The target was a CYTH domain-containing protein from Bacillaceae.

Target sequence: MHQEIEIELKNLLTAAEFATVRAAFGLDDGAFFRQENYYFDTSSFALKEQAAALRIRAKEGRFTLTLKQTRADGSLLETHESITPSEAEALLAGAPLRGTIAVLLSEMGVNPQEVRYFGSLVTDRAEWPHEGGTLCLDHNRYLQREDYELEYEVDHVEAGEKRFLRLLGALGIPRRPAPNKIARFYARKKEMEERR

Starting binder sequence: GLEEEIAATRRMIEWAQSKLASQQGRKASLQAELDEAERRYEAEGLLETKIEIGYLKEKIEEAEDKIRLYQRKLSNAQARLASLLAQ

Backbone model:
């Protein structure tokens, strides 16, 4: 088993701060790669209420349906199923879930027929080295909203945080921690439902 | 200046080589786990093992995607360095 020890520091950015980071590090459009995630739940957010999530991830013409579940002991279980572009299209248009993931949903007490696509989260991400670590700059678009974040992957939290704070200070960016992007995505969806 | 650009590009090359090596190692480790899981499934046919195989295959594909990404970043940085050294 390969042991990975990575510490990730995160900071939300304004659009102007995102542009500042791009300029400071010379990041053109070619530095970014895109991930598209299409999320599914019931109208009552039954999966979210059980700390689970169902998505299709589209990458380089390939589609993967993934169910993430939190077990009773707190561990995560991921179930993946490769699907064709045709199958992905059908699911996004409302076709019922089938196969192993449908069985797992039923075992959770969730009717697979009630699970529908409800929104996408598209992230454009750039990665580059910084002072022994890796910086990641994300532009996220979801549910008629967009936000930006800077992440710093380090091997030691104290030294990494010092370097991160120094960088943010040099760029005039305040320390701005926030919920992870999936949490922000669901909060936005709930906000939109309440406005209806 | 030029010397600063060369130094930055060399750091990019070293970083990309390190990330590439890390993902190649991750892929090799996952492949070993997959080979072991496939042997267990052939012997026992358990659904739990079949789910594990699917998980490992997806993680290997993720590592392969990152290998391609870092190979591209390495190639671009090497071309950039060659261009800078020719000035």
């Amino acid at each position: 088993m390969h042991q990975e020890i990575e510490i990730e520091l995160k900071n939300l950015l304004t659009a102007a701060e995102f542009a500042t980071v791009r300029a400071a590090f010379g990041l053109d459009d070619g530095a970014f790669f895109r991930q598209e995630n299409y999320y599914f739940d019931t109208s009552s957010f039954a999966l979210k209420e059980q700390a689970a999530a169902l998505r299709i991830r589209a990458k380089e013409g390939r589609f993967t349906l993934t169910l993430k579940q939190t077990r009773a002991d707190g561990s995560l279980l991921e179930t993946h199923e490769s699907i064709t572009p045709s199958e992905a299209e059908a699911l996004l248009a409302g076709a019922p879930l089938r196969g192993t993931i449908a069985v797992l949903l039923s075992e959770m007490g969730v009717n697979p027929q009630e699970v529908r696509y409800f929104g996408s989260l598209v992230t454009d991400r750039a990665e580059w080295p910084h002072e022994g670590g890796t910086l990641c700059l994300d532009h996220n678009r979801y549910l008629q909203r967009e936000d930006y974040e800077l992440e710093y992957e380090v091997d030691h939290v104290e030294a990494g945080e010092k370097r991160f704070l120094r960088l943010l200070g040099a760029l005039g960016i305040p320390r701005r921690p926030a919920p992870n992007k999936i949490a922000r995505f669901y909060a936005r969806k709930k906000e939109m439902e309440e406005r209806r | 200046g030029l010397e600063e650009e060369i130094a930055a590009t060399r750091r990019m090359i070293e970083w990309a080589q390190s990330k590439l090596a890390s993902q190649q190692g991750r892929k090799a480790s996952l492949q070993a786990e997959l080979d072991e899981a496939e042997r267990r499934y052939e012997a026992e046919g358990l659904l739990e093992t079949k789910i594990e195989i699917g998980y490992l295959k997806e993680k290997i594909e993720e590592a392969e995607d990152k290998i391609r990404l870092y190979q591209r970043k390495l190639s671009n940085a090497q071309a950039r360095l060659a261009s800078l050294l020719a000035q």

All structures, and all judgments of whether a mutation raised, lowered or preserved binding, were computed rather than measured.

## Mutant 1: E61Y

With E61Y, predicted binding stayed about level. In the binder's second helix, E61 had formed a salt bridge with target R62, and the tyrosine packed against that arginine instead. An aromatic ring can lie along an arginine side chain, which may have made up for the lost charge pair. The parent sequence was kept.

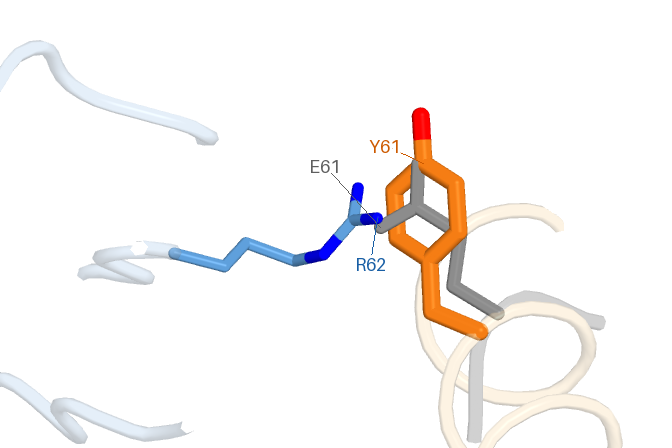
E61Y beside target R62, with the old side chain in gray, the new one in orange and target residues in blue. The close-ups each come from a single predicted structure, whose polar contacts are dashed; the discussion ignores those that don't recur across predictions.

## Mutant 2: M12E

Relative to the parent sequence, M12E reduced predicted binding. M12, in the first helix, had rested against target P129, and the mutant could not be placed reliably on the target. A proline ring offers a nonpolar surface, so a charged glutamate probably suited it less well than methionine in this background. The mutation was set aside.

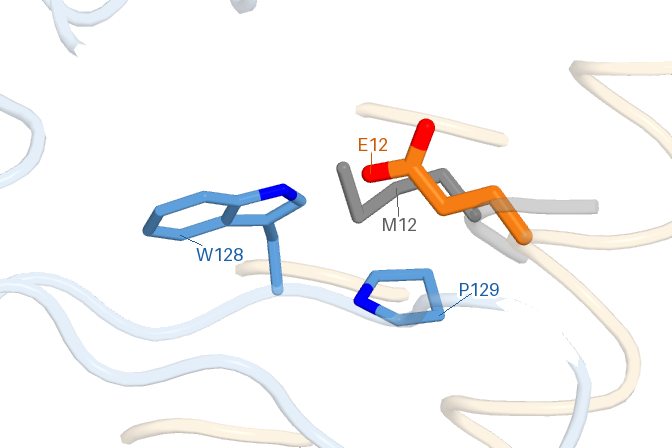
M12E with target W128 and P129.

## Mutant 3: K19A

The computed verdict on K19A was greatly reduced binding. K19, in the binder's first helix, had formed a salt bridge with target E153, and the mutant had no dependable bound structure. Alanine has neither the reach nor the charge for such a pairing, which likely explained the loss. Lysine was retained.

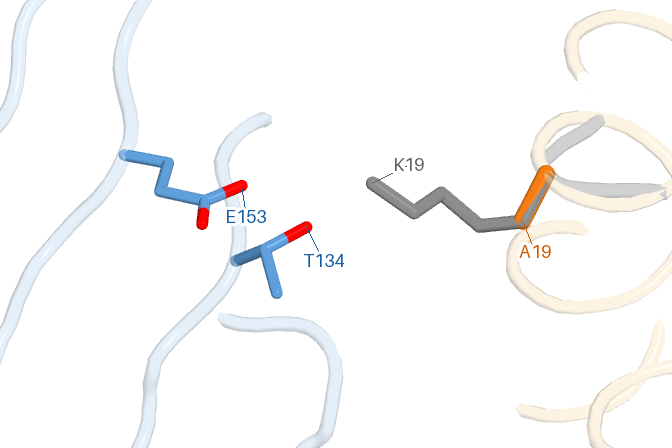
K19A laid onto the parent's pose, with target T134 and E153.

## Mutant 4: K59M+D65H

According to the prediction, K59M+D65H bound worse than the parent sequence. Both positions lay in the second helix. Binder K59 had paired with target E78, while binder D65 had bridged target K59 and R62, close to the like charge of target E60. The mutant's placement was uncertain. Both mutations removed a complementary charge, so either could have been responsible, and neither was kept.

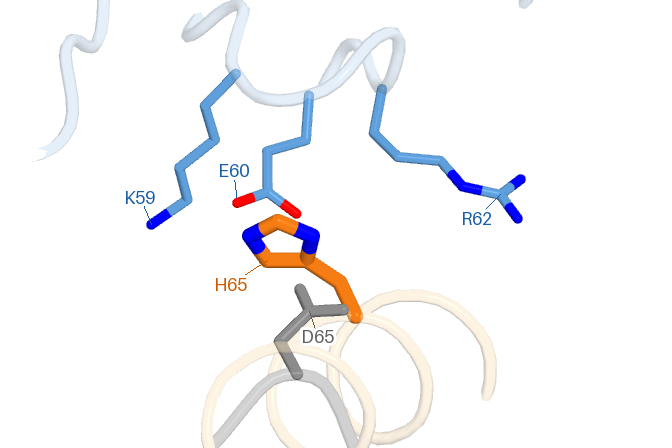
D65H with target K59, E60 and R62.

## Mutant 5: M12G

Introducing M12G sharply loosened the binder's modelled grip, and no trustworthy pose emerged. Glycine left no side chain to cover target P129 as methionine had, and it also tends to destabilize helices. Either effect could explain why it fared even worse than glutamate. The parent sequence stood.

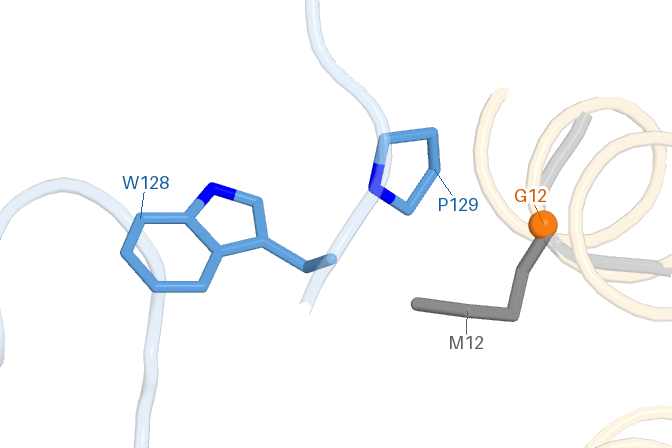
M12G laid onto the parent's pose, with target W128 and P129.

## Mutant 6: M12E+K73W

In the M12E+K73W mutant, the predicted hold on the target was much stronger. K73, in the second helix, had only grazed target A31 and E127, whereas W73 packed against target E127, W128, P129 and T134. E12 lay against P129, as methionine had. Binder W15 also shifted: it gave up packing on target E127 and W128 and its hydrogen bond to T134, and instead lay against G132 and G133, hydrogen bonding to the G132 backbone.

Since M12E alone had been unfavorable, the gain pointed to K73W, whose broad ring could cover a patch that lysine had scarcely reached. K73W was not tested alone, so whether E12 helped alongside it remained unknown. The double mutant became the parent sequence.

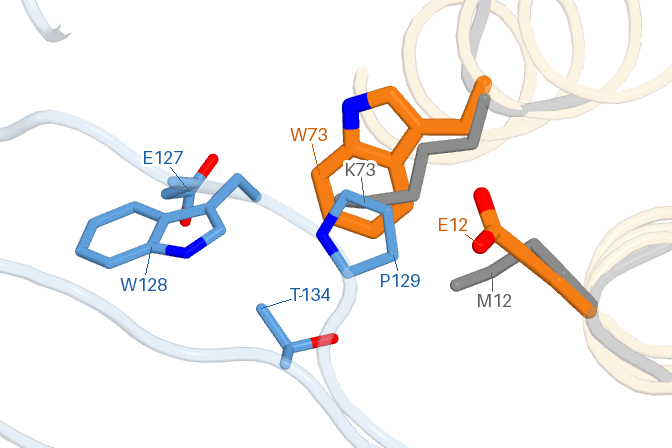
K73W and M12E with target E127, W128, P129 and T134, the old binder laid onto the new pose.

## Mutant 7: E61G+D65E

Given E61G+D65E, predicted binding dropped steeply, and the complex could not be modelled with confidence. Binder E61 had paired with target R62, and D65 with target K59 and R62. Glycine removed a side chain and may have weakened the helix, while the longer glutamate kept the charge at position 65 but may have misplaced it. The effects could not be separated, and both mutations were discarded.

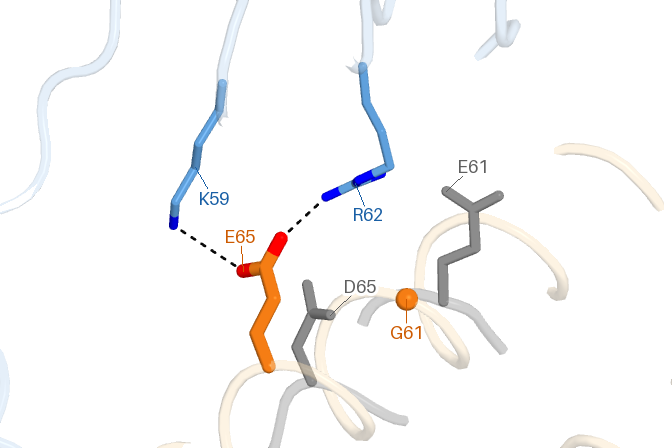
D65E and E61G with target K59 and R62.

## Mutant 8: E58N

E58N cut predicted binding severely relative to the parent sequence. E58, in the second helix, had packed against target H80. Asparagine kept that contact and added a hydrogen bond to H80, but binder Y55 lost its packing on the same histidine, and binder Q23 lost a hydrogen bond to target E4. The shorter, neutral side chain seemed to gain a local bond at the expense of the wider fit. Glutamate stayed.

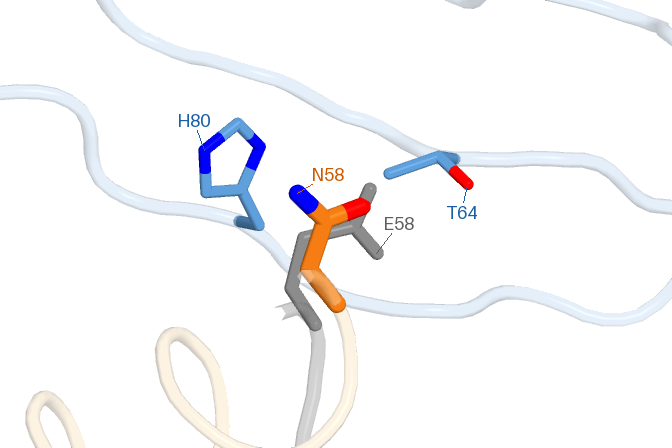
E58N with target T64 and H80.

## Mutant 9: G54F

For G54F, the computed verdict was reduced binding. G54, in the second helix, had made only slight contact with target H80, and phenylalanine packed against it with no other contact lost. The contacts did not explain the decline, though the ring may have been too bulky for the space. The mutation was not carried forward.

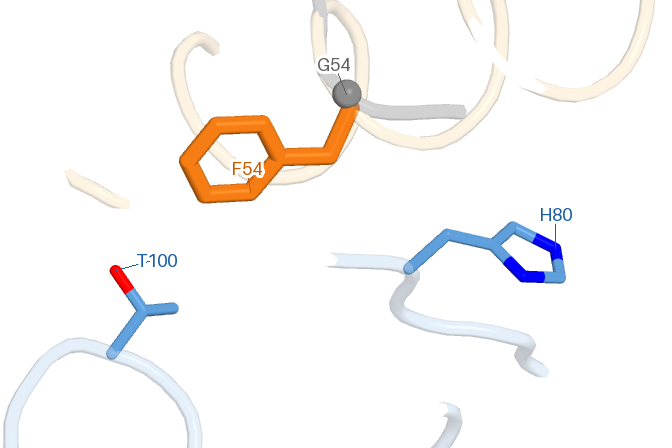
G54F with target H80 and T100.

## Mutant 10: E61L

The E61L mutant was predicted to bind better than the parent sequence. The salt bridge from binder E61 to target R62 gave way to a light touch from leucine, so the contacts alone did not account for the gain. As with tyrosine, the charge pair appeared dispensable. Leucine favors helices more than tyrosine or glutamate does, which may have contributed. E61L joined the parent sequence.

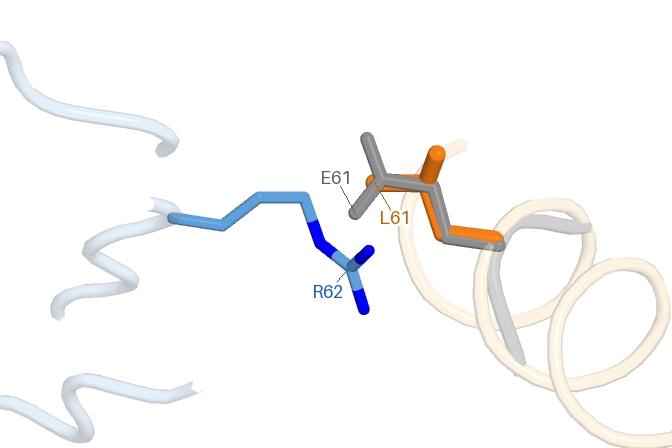
E61L beside target R62.

## Mutant 11: K19R+L69F

Adding K19R+L69F greatly loosened the modelled grip. Binder K19 by now paired with target D155, and arginine preserved that salt bridge. L69, in the second helix, had only brushed target E127, while F69 packed on target E127, W128 and T134. However, binder W73 lost contact with E127 and T134, and binder E12 with P129. The phenylalanine may have competed with W73 for the same surface, although a cost from K19R could not be excluded. Neither mutation was kept.

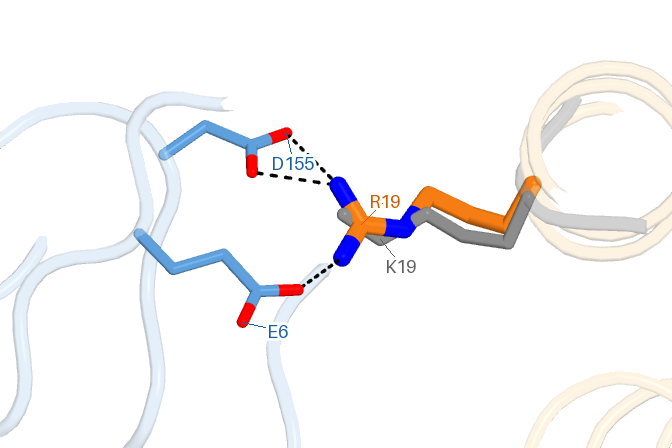
K19R with target E6 and D155.

## Mutant 12: A16V

With A16V, the binder's predicted hold was stronger. Neither alanine nor valine at this first-helix position made a lasting contact with the target, so the contacts offered no explanation. An indirect effect on the binder's own packing was possible. A16V was added to the parent sequence.

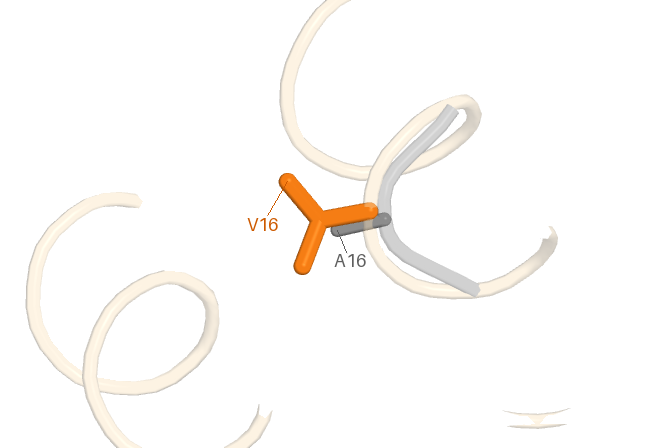
A16V, with no target residue near enough to be drawn.

## Mutant 13: K66F

On introducing K66F, predicted binding fell sharply. K66, in the second helix, had formed a salt bridge with target E6, and the mutant yielded no reliable pose. Phenylalanine probably left that acidic side chain facing a nonpolar ring without a partner. Lysine was retained.

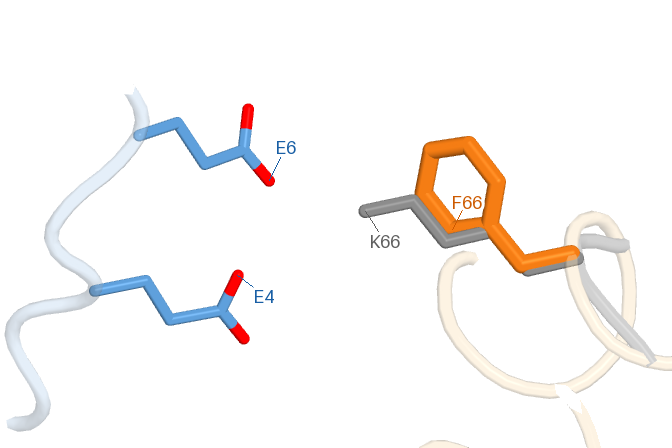
K66F laid onto the parent's pose, with target E4 and E6.

## Mutant 14: E33P+D65R

Compared with the parent sequence, E33P+D65R lowered predicted binding. Binder E33 had skimmed target H2, whereas P33 made no steady contact and could have distorted the first helix. R65 replaced the aspartate's bridges to target K59 and R62 with one to target E127, and brought a positive charge close to target K59.

Binder K19 and R68 gained salt bridges to target E4 and E60, respectively. However, binder Y55 lost its packing on target E78 and H80, and binder E58 its hydrogen bond to target T64. The new charge pairs apparently did not compensate. Neither mutation could be singled out, and both were dropped.

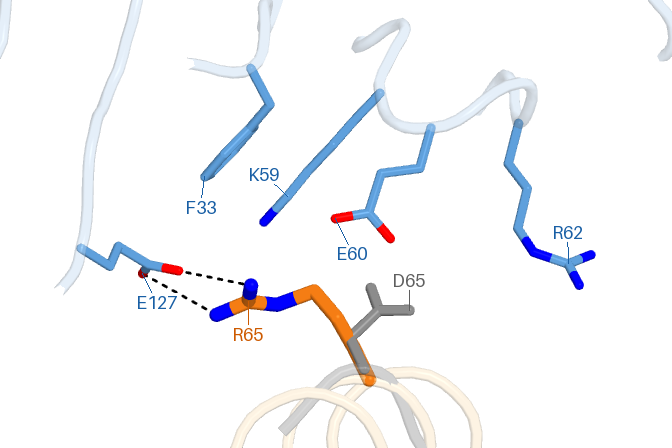
D65R with target F33, K59, E60, R62 and E127.

## Mutant 15: K19N

The prediction for K19N was reduced binding. Binder K19 had bridged to target D155, but asparagine made no stable target contact. Together with K19A, this suggested that the position needed a long, positive side chain to reach the target's acidic residues. The parent sequence was kept.

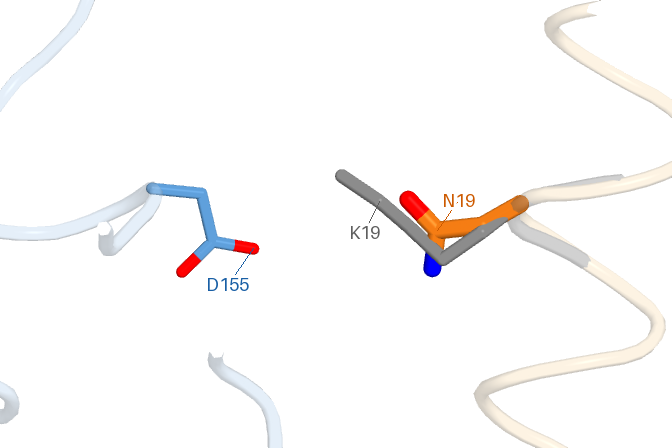
K19N with target D155.

## The final design and what the target favored

The best design carried M12E+A16V+E61L+K73W. It was predicted to bind far better than the starting binder, with a confidently modelled interface.

Final binder sequence: GLEEEIAATRREIEWVQSKLASQQGRKASLQAELDEAERRYEAEGLLETKIEIGYLKEKILEAEDKIRLYQRWLSNAQARLASLLAQ

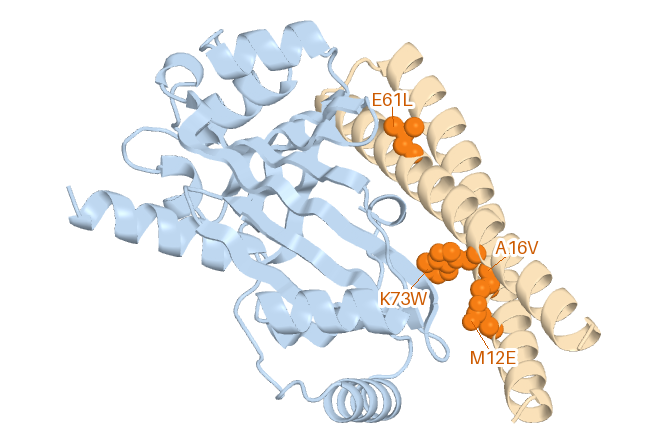
The final complex, with the target in pale blue, the binder in pale orange and the side chains that differ from the start as orange spheres.

The predictions favored a large aromatic side chain at binder position 73, covering target E127 to P129 and T134. Beside it, binder W15 lay against target P129, G132 and G133, and binder E12 against P129. Along the second helix, Y55 packed on target E78 and H80, and E58 touched H80 and hydrogen bonded to target T64. Binder L47 and I51, neither of them mutated, added nonpolar packing around target T100.

Complementary charges were favored around these patches: binder K19 for target D155, and binder K66 for target E6. Binder K59 paired with target E78, and binder D65 with target K59 and R62, though these positions were changed only in double mutants. At binder position 61, leucine was preferred to a salt bridge and rested against target R62 in the final model. Valine was preferred to alanine at binder position 16, without touching the target.

The predictions argued against neutral residues at binder positions 19 and 66, asparagine at 58, phenylalanine at 54, and glycine at 12. Less certainly, they also disfavored glycine or proline elsewhere in the helices and a ring at 69 competing with W73. New contacts did not pay off in the mutants that lost established packing by binder Y55 or W73.